User: The target is the flagellar protein FliT from an unclassified Pseudoalteromonas, and the binder is a nanobody.

Target sequence: MSAKLLSQLSHNLLKVKECAAYEDFDSAQSAIISVDNTIREVFSKPAELSEEDKVFLVNFLQQFDQVMLEINIKKADTAKELGVHMRTQKKINIYKSIK

Starting nanobody: QVQLVESGGGLVQAGGSLRLSCAASRRIDDFWAIAWFRQAPGKEREFVAKIYIVFDITTYGDSVKGRFTISRDKGKNTVYLQMDSLKPEDTAVYYCAAGEQFYGSRLSGYYSYWGQGTQVTVSS

Backbone model:
């Protein structure tokens, strides 16, 4: 298996974390898609995976699952805050238009 | 179109064991991941365990790690959840779910296909 593909997984995971930390969820989503494409390529040739590669992939998938959970929590919190803001703004606009 | 059918639930004393089965209407090799979720009355659905079909890579929820084991038979359309050292707090309806997306999160929203569930009751 190409060490290049496994290195790409590590780099893209860091990018997902960084984008999520800045609440840039569009960029985070793009990096997640890059992880998905790379991991599909890795598993398309399973006979080329060494035992060391399999250990790396197990650890990677466990970390990725945790990162995805954390991102979805952050996205839900952000959407909740935006929803409250939008509802508040809507009430204010209705009040002003009556007056 | 996929049907998932859970079985193996029941009543068991604390400290006991149960083995749940999830039978799929298609080969499970067509999916990226199969997962078990559970839901107790009045609680949100909770992730229990997941198996990535490639290489049988498994992950577990913190509350069940070390006590539950997810597995499958190669060549069969069945995934198993072995539940050991059961506690009353494990009482729930257990659901099998299947995902076709790699990033089948520990969140239920990433799973497209669901079984109807099987009841597990752990008595004191």
């Amino acid at each position: 298996m190409s060490a290049k593909l496994l290195s790409q997984l590590s780099h893209n995971l860091l990018k997902v974390k960084e984008c999520a930390a800045y609440e840039d969820f569009d960029s985070a989503q793009s990096a997640i898609i890059s992880v998905d494409n790379t991991i599909r390529e890795v598993f398309s040739k399973p006979a080329e995976l060494s035992e060391e590669d399999k250990v790396f992939l197990v650890n990677f998938l466990q970390q990725f699952d945790q990162v995805m959970l954390e991102i979805n929590i952050k996205k839900a919190d952000t959407a909740k805050e935006l929803g409250v803001h939008m509802r508040t703004q809507k009430k204010i606009n209705i009040y002003k238009s009556i007056k | 179109q996929v049907q998932l059918v859970e079985s193996g639930g029941g009543l068991v004393q604390a400290g006991g064991s149960l083995r749940l089965s999830c039978a799929a209407s298609r080969r499970i090799d067509d999916f990226w991941a199969i997962a078990w979720f559970r839901q107790a009355p009045g609680k949100e659905r909770e992730f229990v365990a997941k198996i990535y079909i490639v290489f049988d890579i498994t992950t577990y929820g913190d509350s069940v790690k070390g006590r539950f084991t997810i597995s499958r038979d190669k060549g069969k359309n069945t995934v198993y959840l072995q539940m050991d050292s059961l506690k009353p707090e494990d009482t729930a309806v257990y659901y099998c779910a299947a995902g076709e997306q790699f990033y089948g999160s520990r969140l239920s929203g990433y799973y497209s296909y669901w079984g109807q569930g099987t009841q597990v009751t752990v008595s004191s």

Where does the nanobody sit?

Model: It covers a helical surface, where CDR2 and CDR3 meet hydrophobic target residues such as F43, L61 and F64, and binder K50 and Y52 make polar contacts with target D65. Numbering is sequential along each chain, not an antibody scheme. All structures and binding outcomes here are computed, not measured.

User: What do F55L and G109E do?

Model: Binder F55 rests against target F43, P46, L49 and K54, while G109 has no steady partner. Predicted binding is stronger, making this the incumbent. The pose shifts, L55 keeps all but K54, and E109 stays free. A smaller hydrophobe seems sufficient at 55, though neither substitution is isolated.

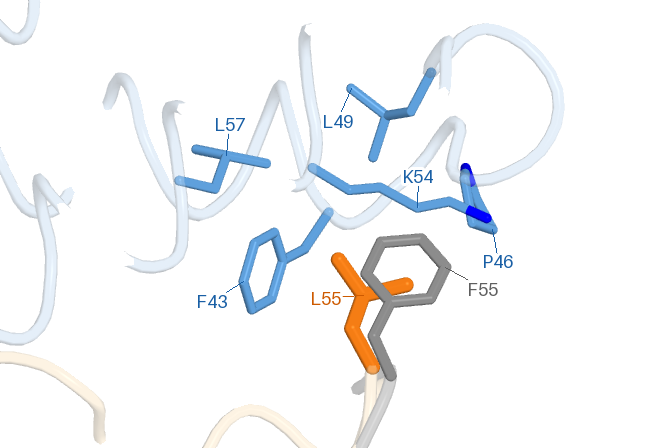
F55L beside target F43, P46 and L49, with the old side chain gray, the new orange and target residues blue. In every panel, a dashed line is a polar contact in that particular model; only those that persist from model to model count as bonds in the text.

User: And adding T59I and L107I?

Model: Binder T59 touches target L61 and Q62 and hydrogen-bonds to D65; L107 grazes target N72. Predicted affinity is about level, so the incumbent stays. I59 loses the hydrogen bond while I107 meets target L69 and N72, perhaps an even trade.

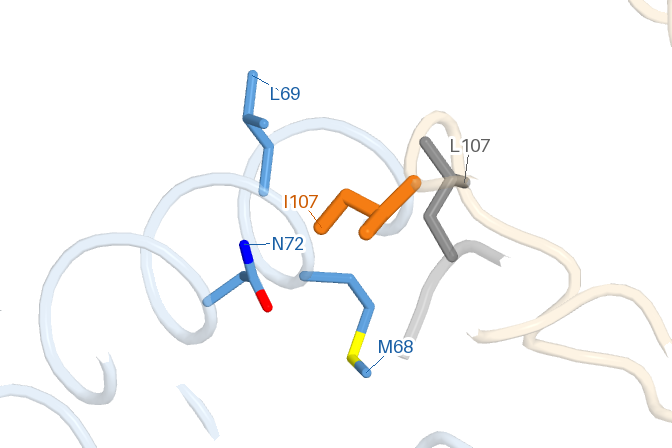
L107I near target M68, L69 and N72.

User: What about W32L with G104A?

Model: Binder W32 lies against target I39 and F43; G104 lacks steady contact. The predicted effect is neutral, and neither is kept. L32 meets target R40 in a shifted pose, where new backbone hydrogen bonds to D36 and R40 may offset binder Y52's lost bond to D65.

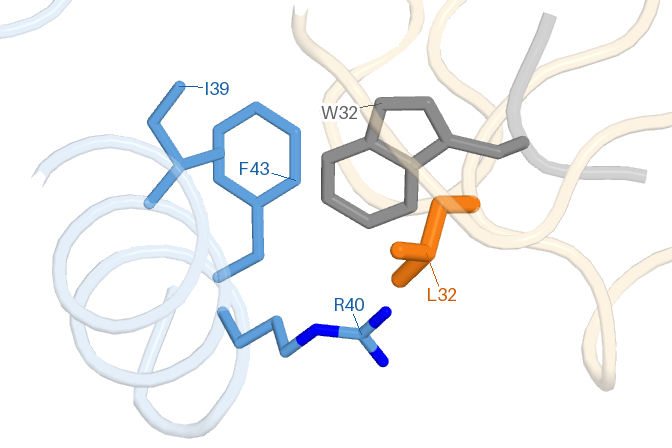
W32L near target I39, R40 and F43.

User: How do L55W and T58L fare?

Model: Binder L55 contacts target F43, P46 and L49, and T58 has no regular partner. The pair scores below the incumbent. No reliable pose emerges, so crowding by tryptophan is only a guess.

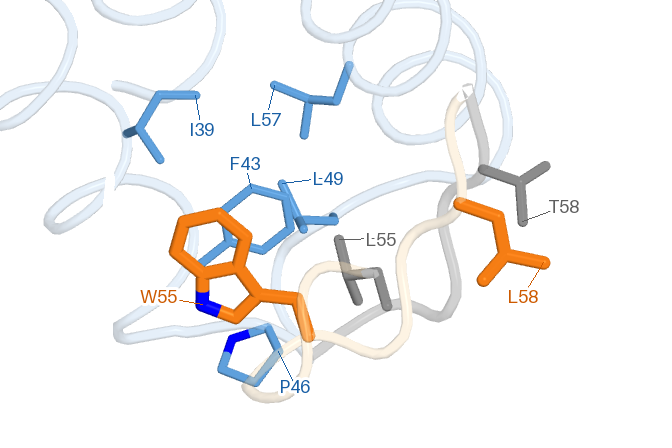
L55W and T58L, with target F43, P46 and L49.

User: Y103H with R106W?

Model: Binder Y103 brushes target I32 and D36, while R106 holds nothing steadily. Predicted affinity falls. W106 reaches target L69 and H103 skims I32, but the pose shifts and binder F102 loses target V35, which may outweigh the gain.

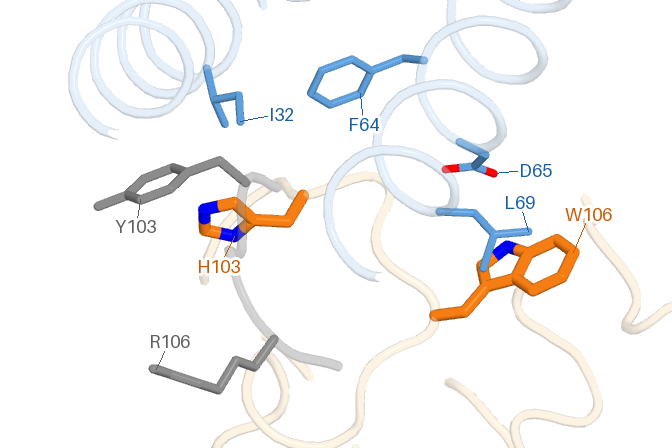
R106W and Y103H near target I32 and L69, with the old binder overlaid on the new pose.

User: What happens with G104D and S105T?

Model: Binder G104 is unengaged, and S105 just reaches target Q29. This step comes out behind in the prediction. T105 meets target M68 and neighbouring residues gain packing, so contacts do not explain it; the loop may need glycine's flexibility.

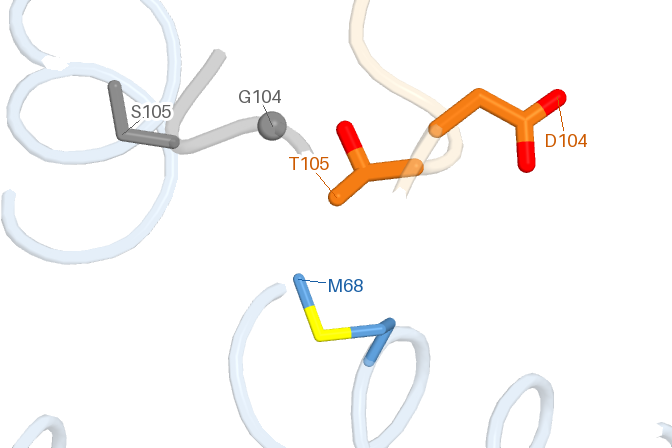
S105T and G104D near target M68, with the old binder overlaid on the new pose.

User: And F102L with L107I?

Model: Binder F102 nestles among target V35, D36, I39, L61 and F64; L107 grazes N72. Predicted binding is weaker. L102 keeps only target D36, and I107 moves to target Q29, I32 and I71. Since L107I was in an earlier neutral pair, the lost ring is the likelier cause.

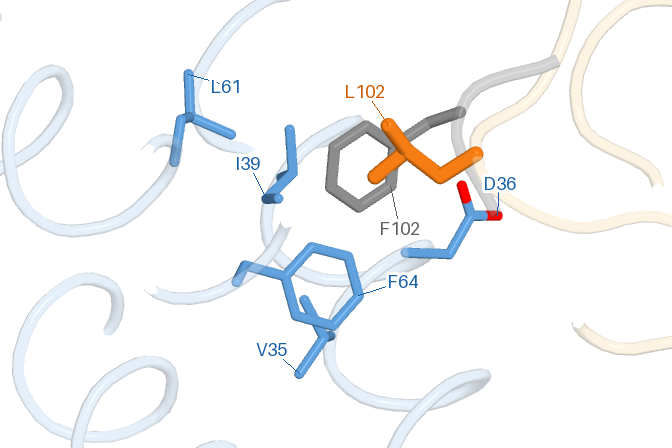
F102L among target D36, I39, L61 and F64.

User: What of G104I and S105G?

Model: Binder G104 has no steady contact, and S105 only a faint one with target Q29. The predicted effect is negative. In the shifted pose, I104 finds no partner and G105 skims target D65, suggesting a cost in loop shape.

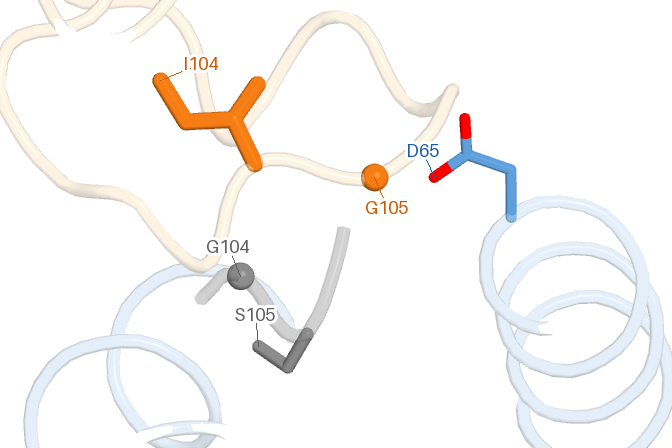
S105G and G104I near target D65, with the old binder overlaid on the new pose.

User: How about I57L and Y103R?

Model: Binder I57 sits against target F43, V58 and L61; Y103 brushes target I32 and D36. The design scores below the incumbent. Binder L57 retains only V58, R103 lies against D36, and Y52 loses its hydrogen bond to target D65. Leucine's different branching may fit less well.

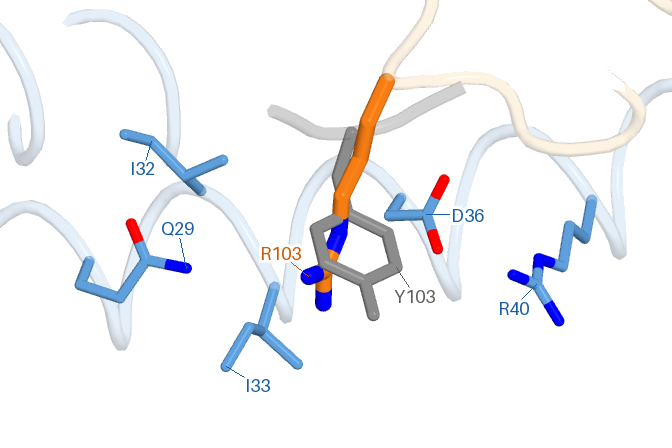
Y103R near target I32, D36 and R40.

User: And I57L with Y103M instead?

Model: The same contacts are at stake, and predicted affinity falls again. M103 packs against target I32 and D36, while binder L57 keeps V58 and L61. Both leucine variants lose contact between position 57 and target F43, a plausible shared cause.

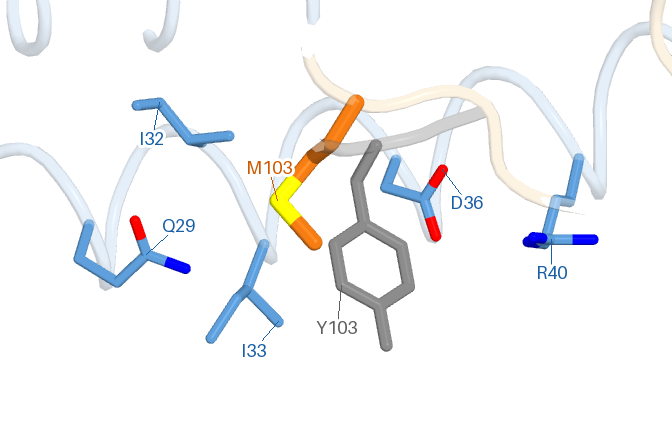
Y103M near target I32, D36 and R40.

User: What do I57T and F102Y give?

Model: Binder I57 and F102 together cover hydrophobic target residues including I39, F43, L61 and F64. Predicted binding is far weaker. The pose is too uncertain to read, but burying hydroxyl groups on this greasy surface could be costly.

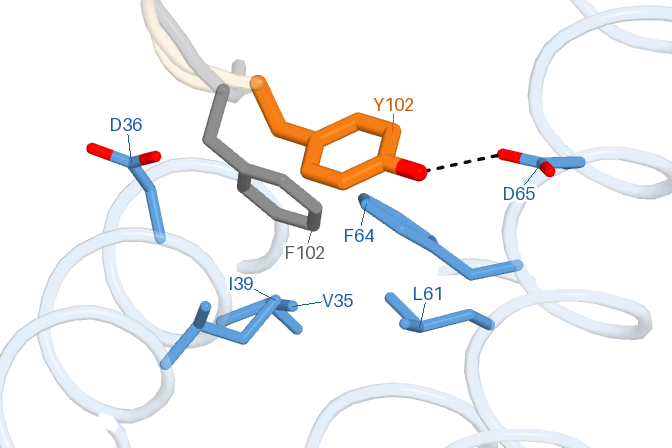
F102Y among target I39, L61 and F64.

User: T58A with L107F?

Model: Binder T58 makes no steady contact, and L107 lightly touches target N72. The pair comes out behind in the prediction. The pose shifts, F107 meets target L69 and N72, and A58 grazes Q62; these added contacts leave the loss unexplained.

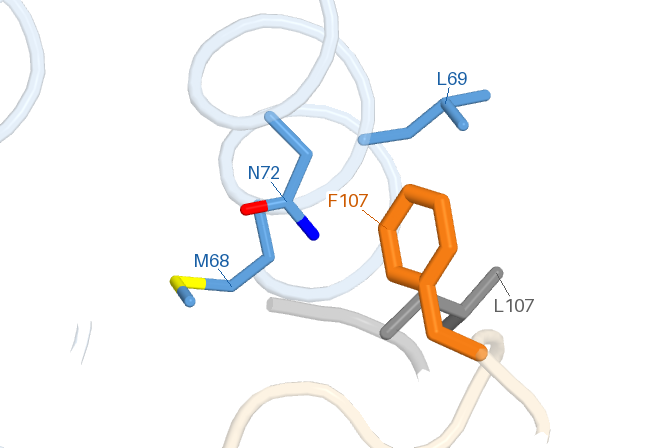
L107F near target M68, L69 and N72.

User: What about W32I and S112D?

Model: Binder W32 leans on target I39 and F43, while S112 is unengaged. Predicted affinity rises sharply, giving a new incumbent. Binder I32 merely brushes target R40 and D112 has no steady partner, but the pose shifts, and binder E100 and F102 gain backbone hydrogen bonds to target R40 and D36. Those bonds also appeared in the neutral W32L step, so they are unlikely to be the whole explanation.

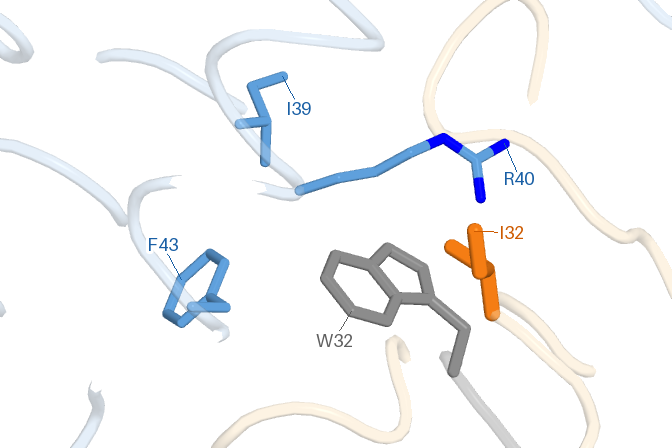
W32I near target I39, R40 and F43.

User: From there, Y103E and Y110N?

Model: Binder Y103 now packs against target I32, D36, F64 and M68, and Y110 against M68. The predicted effect is strongly negative. Neither replacement holds a steady contact. Lost aromatic packing probably matters, and target D36 may repel the glutamate.

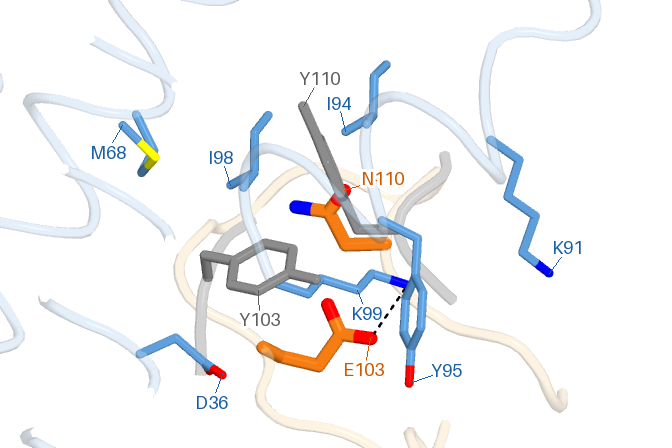
Y103E and Y110N, with target D36 and M68.

User: How do Q101N and F102I fare?

Model: Binder Q101 skims target D36 and R40; F102 contacts I39, R40 and F43, with a backbone bond to D36. This scores far below the incumbent. N101 stays peripheral, and I102 keeps the bond but packs against target V35, D36, I39 and F64. Binder residues 105 to 107 lose contacts with target D65 and M68, suggesting a disturbed loop.

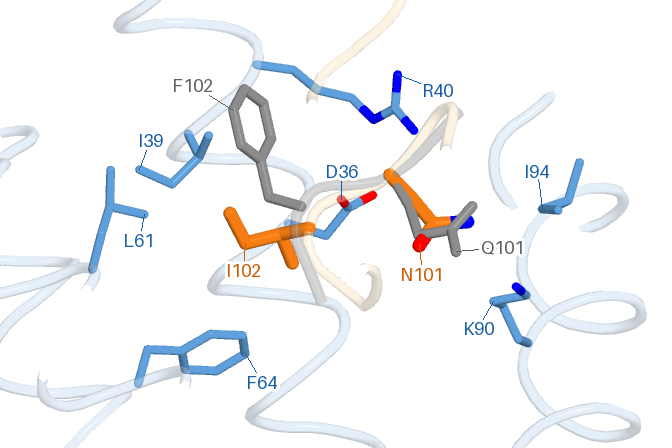
F102I and Q101N near target D36, I39 and R40.

User: And L55V with F102W?

Model: Binder L55 touches target F43 and K54, and F102 sits by D36, I39, R40 and F43. Predicted affinity falls steeply. V55 meets target F43 and L49, and W102 spreads to L61 and F64. The larger ring may displace the binder, whose Y52 and E100 lose their hydrogen bonds to the target.

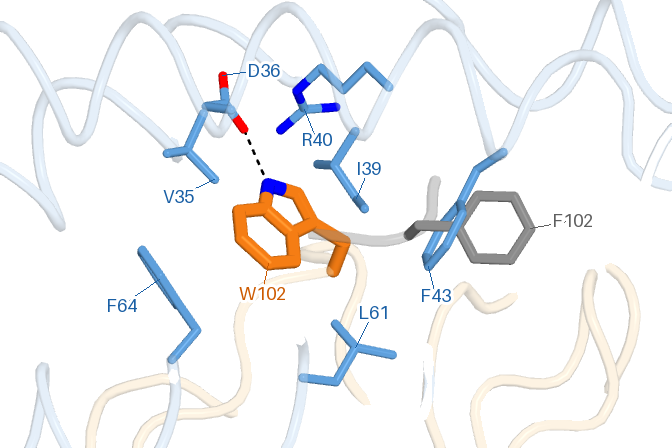
F102W among target D36, I39, F43 and F64.

User: What do S105L and E109Y do?

Model: Binder S105 hydrogen-bonds to target D65, and E109 grazes N72. The pair comes out ahead in the prediction and becomes the incumbent. L105 gives up that bond, but Y109 lies against target G83 and R87, with a backbone hydrogen bond to R87. The flat surface at a helical glycine plausibly suits a ring.

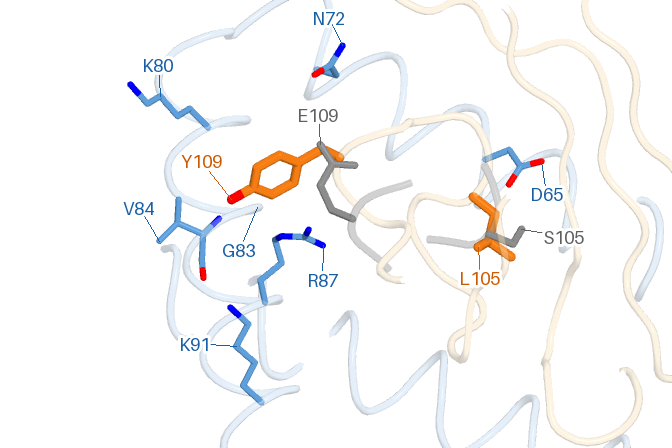
E109Y and S105L near target D65, G83 and R87.

User: And Y111E with D112S?

Model: Binder Y111 has no steady contact, while D112 now forms salt bridges with target R87 and K90. Predicted binding is much weaker. Neither new residue engages, and the shifted pose loses binder E100's bond to target R40. The missing salt bridges are a likely cause, though Y111E may contribute.

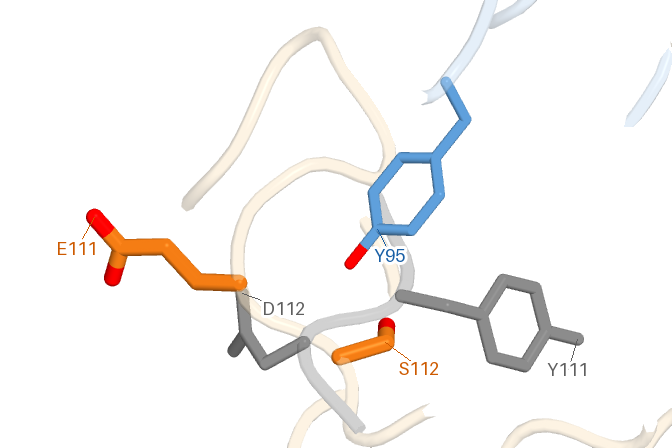
Y111E and D112S with target Y95, the old binder overlaid on the new pose.

User: Which design is best overall?

Model: The incumbent carrying W32I, F55L, S105L, G109Y and S112D relative to the start. Its predicted binding is far stronger than the original's, with a confidently modelled interface.

Final sequence: QVQLVESGGGLVQAGGSLRLSCAASRRIDDFIAIAWFRQAPGKEREFVAKIYIVLDITTYGDSVKGRFTISRDKGKNTVYLQMDSLKPEDTAVYYCAAGEQFYGLRLSYYYDYWGQGTQVTVSS

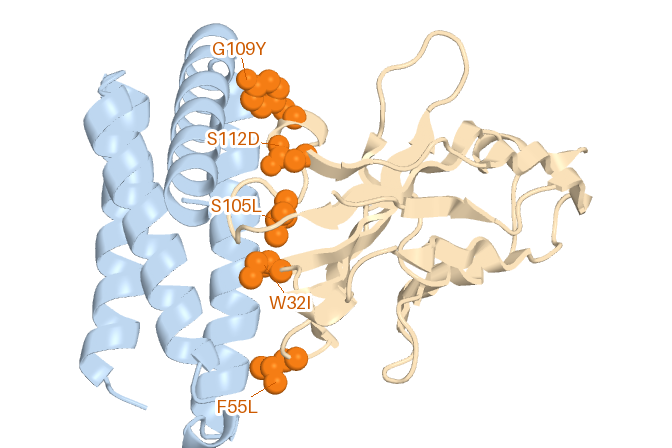
The final complex, with target pale blue, binder pale orange and side chains differing from the start as orange spheres.

User: What does this target want from a binder?

Model: The predictions favor aromatic CDR3 packing: binder F102 against target I39 and F43, Y103 against I32 and F64, Y109 against G83 and R87, and Y110 against M68 and M86. In CDR2, they favor moderate hydrophobes, with leucine at 55 by target F43 and isoleucine at 57 by V58. Polar contacts accompany that packing: binder K50 and Y52, never varied, hold target D65, and an acidic 112 pairs with R87 and K90.

Because substitutions came in pairs, individual preferences remain inferences. The predictions argue against resizing F102, replacing Y103, making the hydrophobic positions polar, or putting aspartate or isoleucine at 104. They also caution against chasing extra packing at the expense of the pose and its hydrogen bonds.